Client: What surface of the target does this antibody Fv cover?

Consultant: A largely helical face of the small ribosomal subunit protein bS20 from Actinomycetes, where arginines and lysines lie among hydrophobic side chains. All structures and binding outcomes here are computed, not measured.

Client: The target sequence is: MANIKSQKKRVLTNEKRRQRNQAIRSAVRTEIRKFREAVASGDKAAAEAQLRVASRAMDKAVTKGVFHRNNGANKKSKMANAFNKMS

The starting design is: VH: QVQLQESGAGLVKPSETLSLTCGVAGGSISSYWWSWIRQPPGKGLEWIGEILHTGVTDYNPSLKSRVTISVDTSKSQFSLKLSSVTAADTAVYYCARPGSGGGLSPSPYYWGQGTLVTVSS VL: DIQMTQSPSILSASVGDRVTITCRASQSIDGDLAWYQQKPGKAPTLVIYDADKLQSGVPSRFSGTESGTEFTLTISSLQPDDFATYYCQQSEIDTSTFGQGTKLEIK

Predicted complex (target, then binder):
């Protein structure tokens, strides 16, 4: 039987990690939403600036293990393509 | 307040092209991703694609080879063409737009009332 | 492509019940998650956006949650007006996918 105190600490640590990961995921979604809005507005300068912000947020989320590296690269590529379609 | 209304032929023959127009009244066609969504009778919703007033489009990958969405900003309209239709394309077709307020949701909030298109010999 | 799997497909419940409908994404989504209510012959109406935010005008008995790839819609005390079909929708940068729907029926 595992140590009850050790098991309670593991449960609390798992919940803290889940909450952190959800906050990171939510922050990434917010920055991507802002990017899509800038693209829709036609403001190329704002979209370029927000592309950098959203890409950095995704990179940080990948580093923290919230998104797989390949998923992060794919999402950044899609944002870059959407930006490049602005003319 | 913005209103969306689908229009077009309600009956299309197999192998031909389905063509619909969404009229936009009471608001600007700029600054939004405008969507087409369909629903076969008795079945679920399927996203078809979206367009900006600039002509930039995104399409459902499963439909992409047959779908063209276009926009006419001077008429405040955007349109759907779906080529090579079969009975599986019989559905209620909706046009839609997200809510106002920029940083909020991109999710469709304003919907047309829908128009049934039947594909039949 | 991200698949959204709703469960259950049909849910029978009584007025006053607490009900929960679930959508599970096939992978982590980086876009928005919305819930829609649809009554026969009508267009869908937005209930929840951004996974847990209540759309203006929607009763507070509706709520949404997110945990990893699992999203829920909860109605805390079911009312007669709530019997309808519910859909989740995920929105990625350049694609969007609906769940297959959950029909909420009177028991």
């Amino acid at each position: 039987m595992a140590n009850i105190k050790s098991q309670k600490k593991r449960v609390l640590t798992n919940e803290k990690r889940r909450q952190r990961n959800q906050a990171i995921r939510s922050a990434v979604r917010t920055e991507i939403r802002k990017f899509r809005e800038a693209v829709a507005s036609g403001d190329k300068a704002a979209a370029e600036a927000q592309l950098r912000v959203a890409s950095r947020a995704m990179d940080k989320a990948v580093t923290k293990g919230v998104f797989h590296r390949n998923n992060g690269a794919n999402k950044k590529s899609k944002m870059a393509n959407a930006f490049n379609k602005m003319s | 307040q913005v209103q969306l209304q689908e229009s077009g032929a309600g009956l299309v023959k197999p192998s031909e092209t389905l063509s619909l127009t969404c009229g936009v009244a009471g608001g600007s066609i700029s600054s939004y991703w405008w969507s087409w969504i369909r629903q076969p009778p008795g079945k679920g919703l399927e996203w078809i694609g979206e367009i900006l007033h600039t002509g930039v489009t995104d399409y459902n990958p499963s439909l992409k080879s047959r779908v063209t969405i276009s926009v006419d900003t001077s008429k405040s309209q955007f349109s759907l063409k779906l080529s090579s239709v079969t009975a599986a394309d019989t559905a209620v077709y909706y046009c839609a737009r997200p809510g106002s307020g920029g940083g909020l949701s991109p999710s469709p909030y304003y919907w047309g009332q829908g128009t049934l298109v039947t594909v039949s010999s | 492509d991200i698949q959204m799997t709703q469960s259950p497909s049909i849910l029978s419940a009584s007025v006053g019940d607490r009900v929960t409908i679930t959508c599970r994404a096939s992978q982590s989504i980086d876009g928005d998650l919305a819930w829609y209510q649809q009554k026969p012959g009508k267009a869908p109406t937005l209930v929840i956006y951004d996974a847990d935010k209540l759309q203006s005008g929607v009763p507070s008995r509706f709520s949404g949650t997110e945990s990893g790839t699992e999203f829920t819609l909860t109605i805390s005390s079911l009312q007669p007006d709530d019997f309808a079909t519910y859909y989740c929708q995920q929105s990625e940068i350049d694609t969007s996918t609906f769940g297959q729907g959950t029909k909420l029926e009177i028991k």

How do we tell the residues apart?

Consultant: H: and L: mark the binder's heavy and light chains, and target residues have no prefix. Numbering is sequential along each chain.

Client: What does L:Glu92→Asp do?

Consultant: The glutamate, in CDR-L3, forms a salt bridge with Lys75. This candidate ranks better and becomes the running best. Aspartate bridges both Lys75 and Lys78, so the shorter side chain probably places its charge better between them.

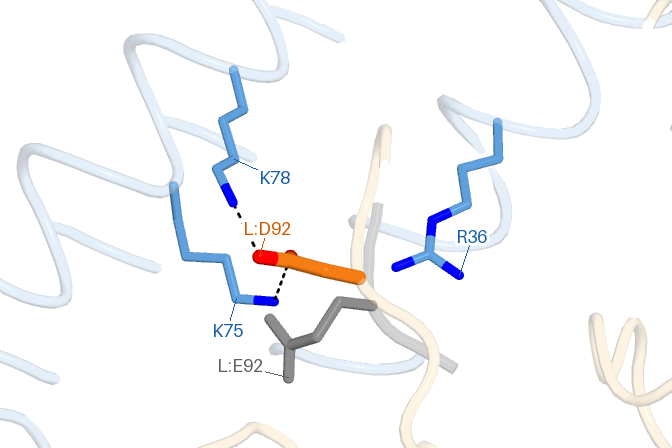
L:Glu92→Asp beside Arg36, Lys75 and Lys78, with the old side chain gray, the new one orange and target residues blue. Dashes in these pictures mark polar contacts in a single prediction; a bond that most other predictions lack is treated as absent in the text.

Client: And H:Trp33→Gln, in CDR-H1?

Consultant: The tryptophan only grazes Arg36, Val39 and Ala40. The candidate scores far below the running best. The pose changes, leaving glutamine in faint contact with His68 and Asn71, which suggests that the large ring helps seat the binder.

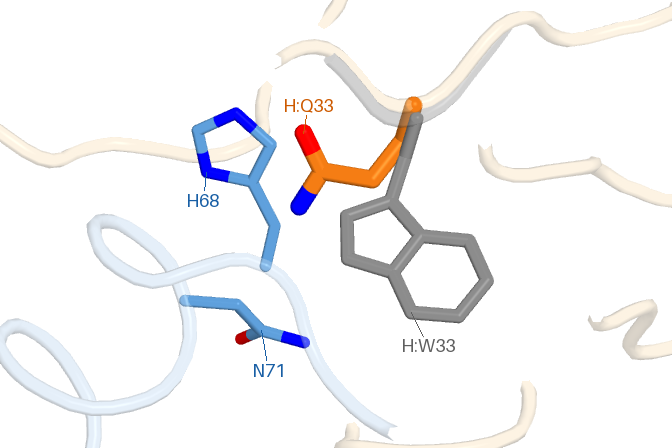
H:Trp33→Gln near His68 and Asn71, with the old binder laid onto the new pose.

Client: What about L:Ser28→Asp?

Consultant: This CDR-L1 serine brushes Phe67 and Asn71. The ranking is essentially unchanged, so serine stays. Aspartate gains a salt bridge with Arg25, perhaps too exposed to repay the cost of shedding water.

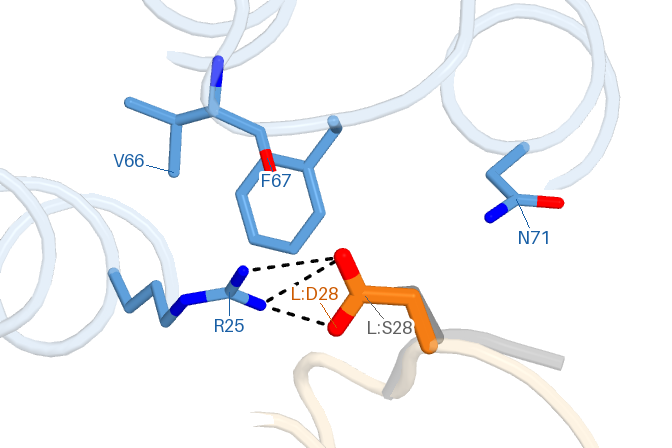
L:Ser28→Asp with Arg25, Phe67 and Asn71.

Client: How does H:Ser31→Gly fare?

Consultant: The serine, in CDR-H1, makes slight contact with Ala40. Predicted affinity increases, and the substitution is kept. Glycine forms a backbone-to-backbone hydrogen bond with Ala40, plausibly because the loop approaches more closely without a side chain. Elsewhere, L:Ser28 settles against Phe67, and L:Asp30 against Ile32 and Met58.

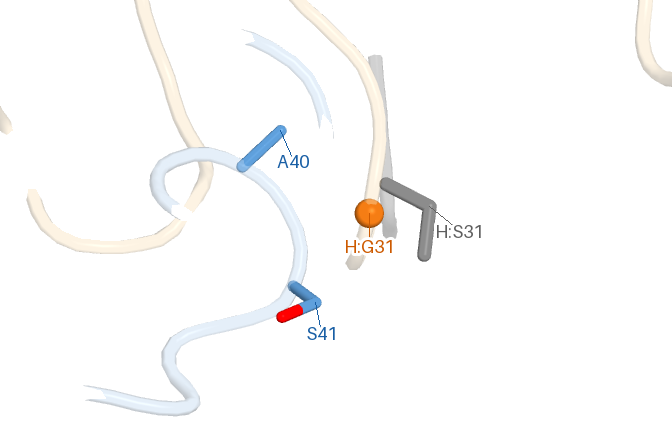
H:Ser31→Gly next to Ala40 and Ser41.

Client: What happens with L:Asp94→Ala?

Consultant: This CDR-L3 aspartate lies against Lys78 and pairs with its charge. The modelled interface deteriorates, so aspartate remains. Alanine hardly reaches the lysine, and the missing salt bridge is the likely cost.

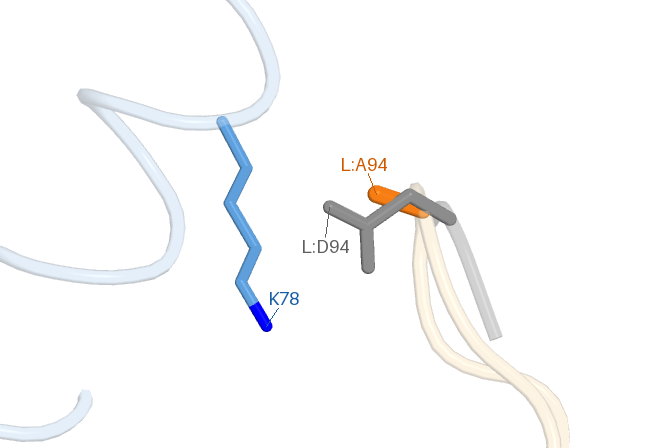
L:Asp94→Ala beside Lys78.

Client: And H:Gly31→Asp?

Consultant: The glycine holds that backbone hydrogen bond to Ala40. This candidate ranks far worse. No reliable pose emerges, so any reason is tentative, but the order of glycine, then serine, then aspartate fits a tight spot with little room for bulk or charge.

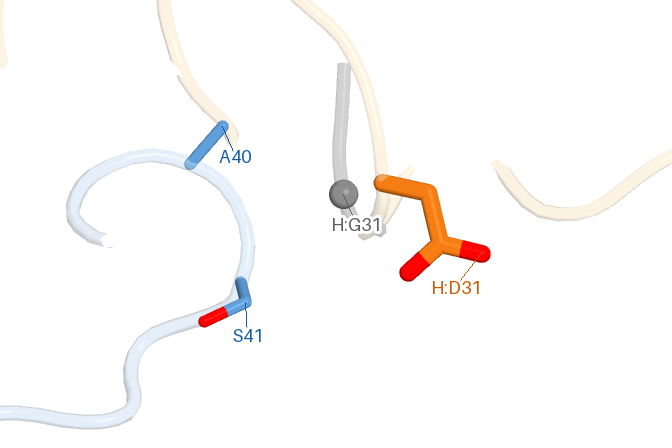
H:Gly31→Asp laid onto the earlier pose, near Ala40 and Ser41.

Client: Suppose H:Leu52→Gln, L:Ser28→Tyr and L:Ile93→Ala come together?

Consultant: The leucine rests on Val39 and Ala40, and the serine on Phe67. The isoleucine nestles among Ile32, Arg36, Lys75, Lys78 and Met79, its backbone hydrogen-bonded to Arg36. The trio is strongly disfavored by the calculation and cannot be placed with confidence. Lost hydrophobic packing is plausible, though no single substitution can be blamed.

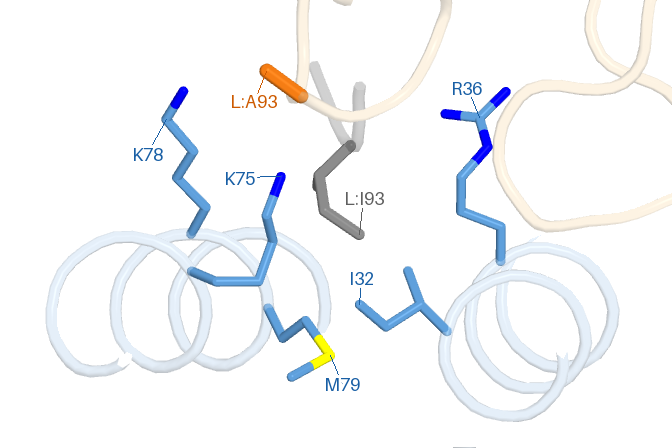
L:Ile93→Ala laid onto the earlier pose, among Ile32, Arg36, Lys75, Lys78 and Met79.

Client: What of H:Gly103→Asp, in CDR-H3?

Consultant: The glycine's backbone hydrogen-bonds to Glu37. Predicted affinity decreases, and glycine stays. Aspartate finds no lasting partner. H:Leu104 replaces H:Pro106 against Arg33, and light-chain contacts with Arg29 and Gln22 are lost. A side chain here may reshape the loop, and Glu37 may repel an acid.

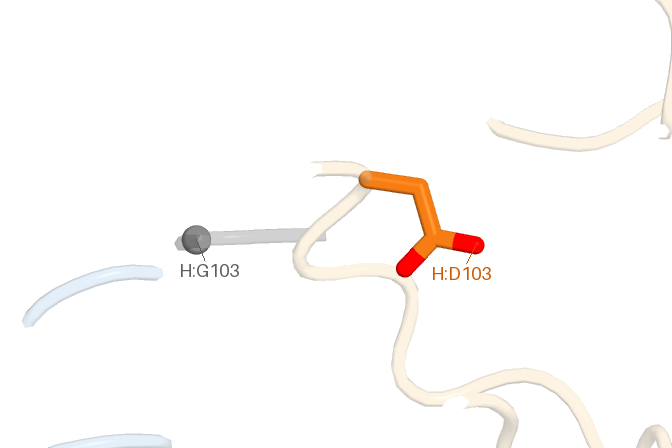
H:Gly103→Asp, with the old binder laid onto the new pose and no target residue close enough to draw.

Client: How about L:Asp30→Met?

Consultant: This CDR-L1 aspartate sits against Ile32, Met58, Phe67 and Lys75, forming a salt bridge with the lysine. The candidate scores below the running best. Methionine contacts Met58, Phe67, Asn71 and Lys75, but that packing apparently cannot replace the charge pair.

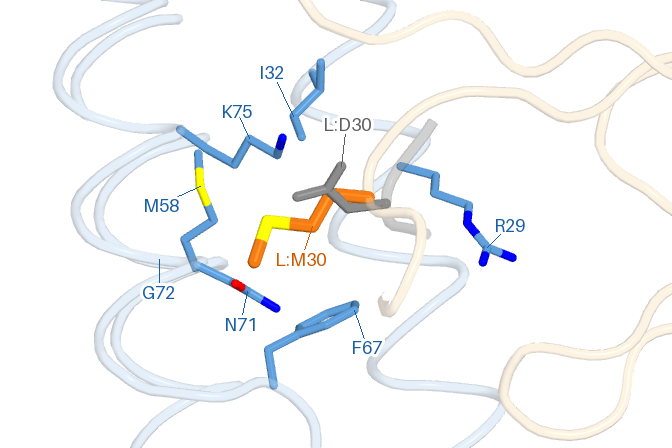
L:Asp30→Met among Ile32, Met58, Phe67, Asn71 and Lys75.

Client: And H:Gly31→Ser with L:Asp92→Ser and L:Asp94→Lys?

Consultant: The glycine bonds to Ala40, L:Asp92 pairs with Lys75 and Lys78, and L:Asp94 with Lys78. The combination ranks far worse, without a trustworthy pose. It undoes an earlier gain, removes acids and puts a positive charge near the target's lysines, any of which could contribute.

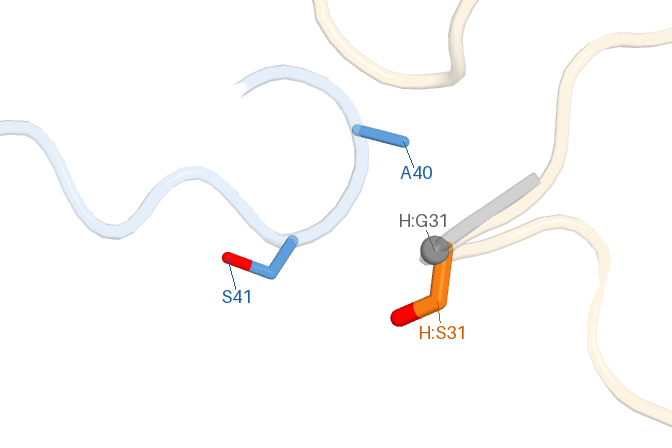
H:Gly31→Ser laid onto the earlier pose, beside Ala40 and Ser41.

Client: What follows from H:Trp33→Phe, H:Gly103→Glu and L:Ile29→Ser?

Consultant: In the running best, the tryptophan lies on Arg36 and hydrogen-bonds to its backbone. The glycine and isoleucine backbones bond to Glu37 and Arg29, respectively. The modelled interface deteriorates, and nothing is kept. Phenylalanine contacts Arg36 and Ala40 but lacks tryptophan's ring NH, glutamate has no stable partner, and serine merely skims Arg25 and Phe67. The lost hydrogen bonds may matter, though their effects cannot be separated.

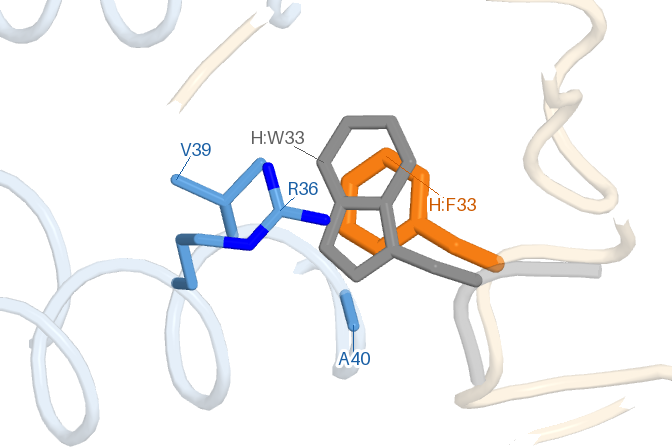
H:Trp33→Phe with Arg36, Val39 and Ala40.

Client: What about H:Leu52→Thr, H:Pro106→Phe and L:Ile29→Thr?

Consultant: The CDR-H2 leucine covers Val39 and Ala40, the CDR-H3 proline meets Arg33, and the CDR-L1 isoleucine bonds to Arg29 through its backbone. This candidate scores far above the running best and replaces it. Phenylalanine spans Arg33 and Arg36, H:Thr52 retains Ala40, and L:Thr29 preserves the backbone bond. H:Trp33 and H:Val56 now reach Val39, while H:His53 hydrogen-bonds to the Ala40 backbone. Aromatic rings suit arginine's flat, charged group, and a smaller residue at H:52 may let its neighbors close in, but the credit belongs to the whole set.

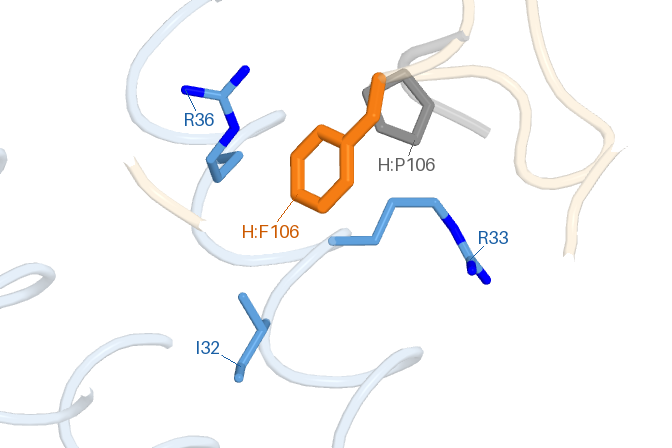
H:Pro106→Phe beside Ile32, Arg33 and Arg36.

Client: How do H:His53→Gln, H:Thr57→Glu and L:Ile93→Asp fare?

Consultant: In CDR-H2, the histidine bonds to Ala40 and the threonine's backbone to Lys85. The isoleucine fits against Ile32, Lys75, Lys78 and Met79. Predicted affinity decreases, so the set is dropped. Glutamine makes no consistent contact, and glutamate scarcely meets Lys85. Aspartate keeps the backbone bond to Arg36 and pairs with Lys75, but gives up Ile32, Lys78 and Met79. The new salt bridge seems insufficient to cover the combined losses.

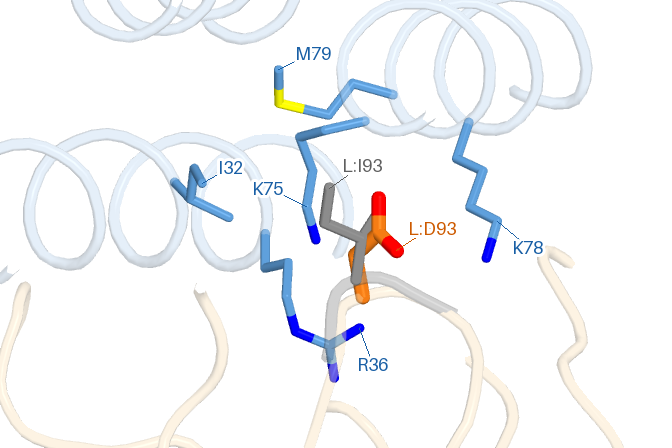
L:Ile93→Asp among Ile32, Arg36, Lys75, Lys78 and Met79.

Client: And H:Thr52→Lys, H:Gly103→His and H:Phe106→Glu?

Consultant: The threonine rests on Ala40, the glycine now just brushes Arg33, and the phenylalanine lies across Arg33 and Arg36. The calculation strongly disfavors this candidate. With no dependable pose, contacts cannot explain why, although losing the ring and crowding the other sites are possibilities.

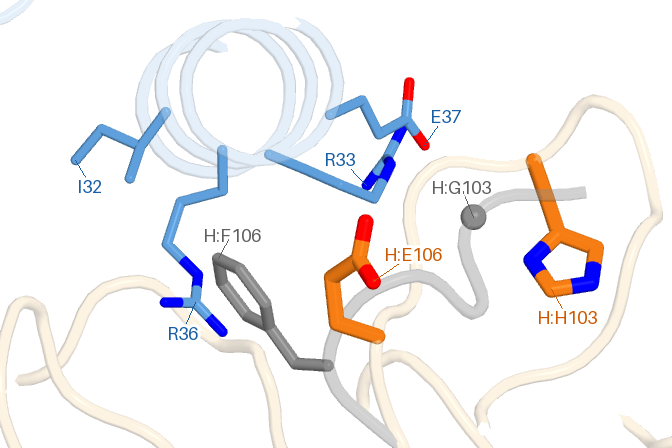
H:Phe106→Glu and H:Gly103→His laid onto the earlier pose, near Arg33, Arg36 and Glu37.

Client: What does H:Asp58→Asn do?

Consultant: This CDR-H2 aspartate forms a salt bridge with Arg36. The candidate ranks about level with the running best and is not adopted. Asparagine hydrogen-bonds to Lys85, while L:Thr29 loses its bond to Arg29. The charge may be dispensable because H:Glu50 also pairs with Arg36.

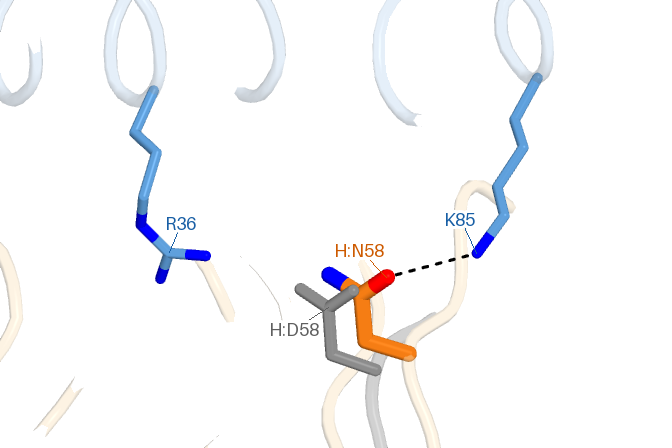
H:Asp58→Asn with Arg36 and Lys85.

Client: Which design ranks best overall?

Consultant: The one carrying H:Ser31→Gly, H:Leu52→Thr, H:Pro106→Phe, L:Ile29→Thr and L:Glu92→Asp. It ranks far better than the start, and its interface is confidently predicted.

Its sequence is: VH: QVQLQESGAGLVKPSETLSLTCGVAGGSISGYWWSWIRQPPGKGLEWIGEITHTGVTDYNPSLKSRVTISVDTSKSQFSLKLSSVTAADTAVYYCARPGSGGGLSFSPYYWGQGTLVTVSS VL: DIQMTQSPSILSASVGDRVTITCRASQSTDGDLAWYQQKPGKAPTLVIYDADKLQSGVPSRFSGTESGTEFTLTISSLQPDDFATYYCQQSDIDTSTFGQGTKLEIK

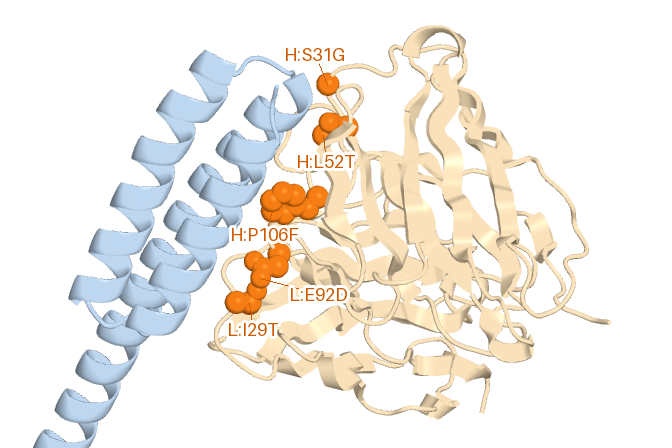
The whole final complex, with the target pale blue, the binder pale orange and side chains that differ from the start as orange spheres.

Client: So what does this target want from a binder?

Consultant: On the light chain, the predictions favor aspartates at L:30, L:92 and L:94, facing Lys75 and Lys78. Hydrophobic L:Ile93 appears suited to Ile32 and Met79, though it changes only in combinations. L:Glu66 and H:Glu50 pair with Arg29 and Arg36, but no candidate tests them.

On the heavy chain, they favor tryptophan at H:33 against Arg36, glycine at H:31 for a close approach to Ala40, and glycine at H:103. Phenylalanine at H:106, over the arginines, is favored jointly with threonines at H:52 and L:29.

They argue against removing the lysine-facing acids, replacing the tryptophan or giving those glycines side chains. Negative charge does not help everywhere on this basic surface: at L:28 and H:58 it makes little predicted difference.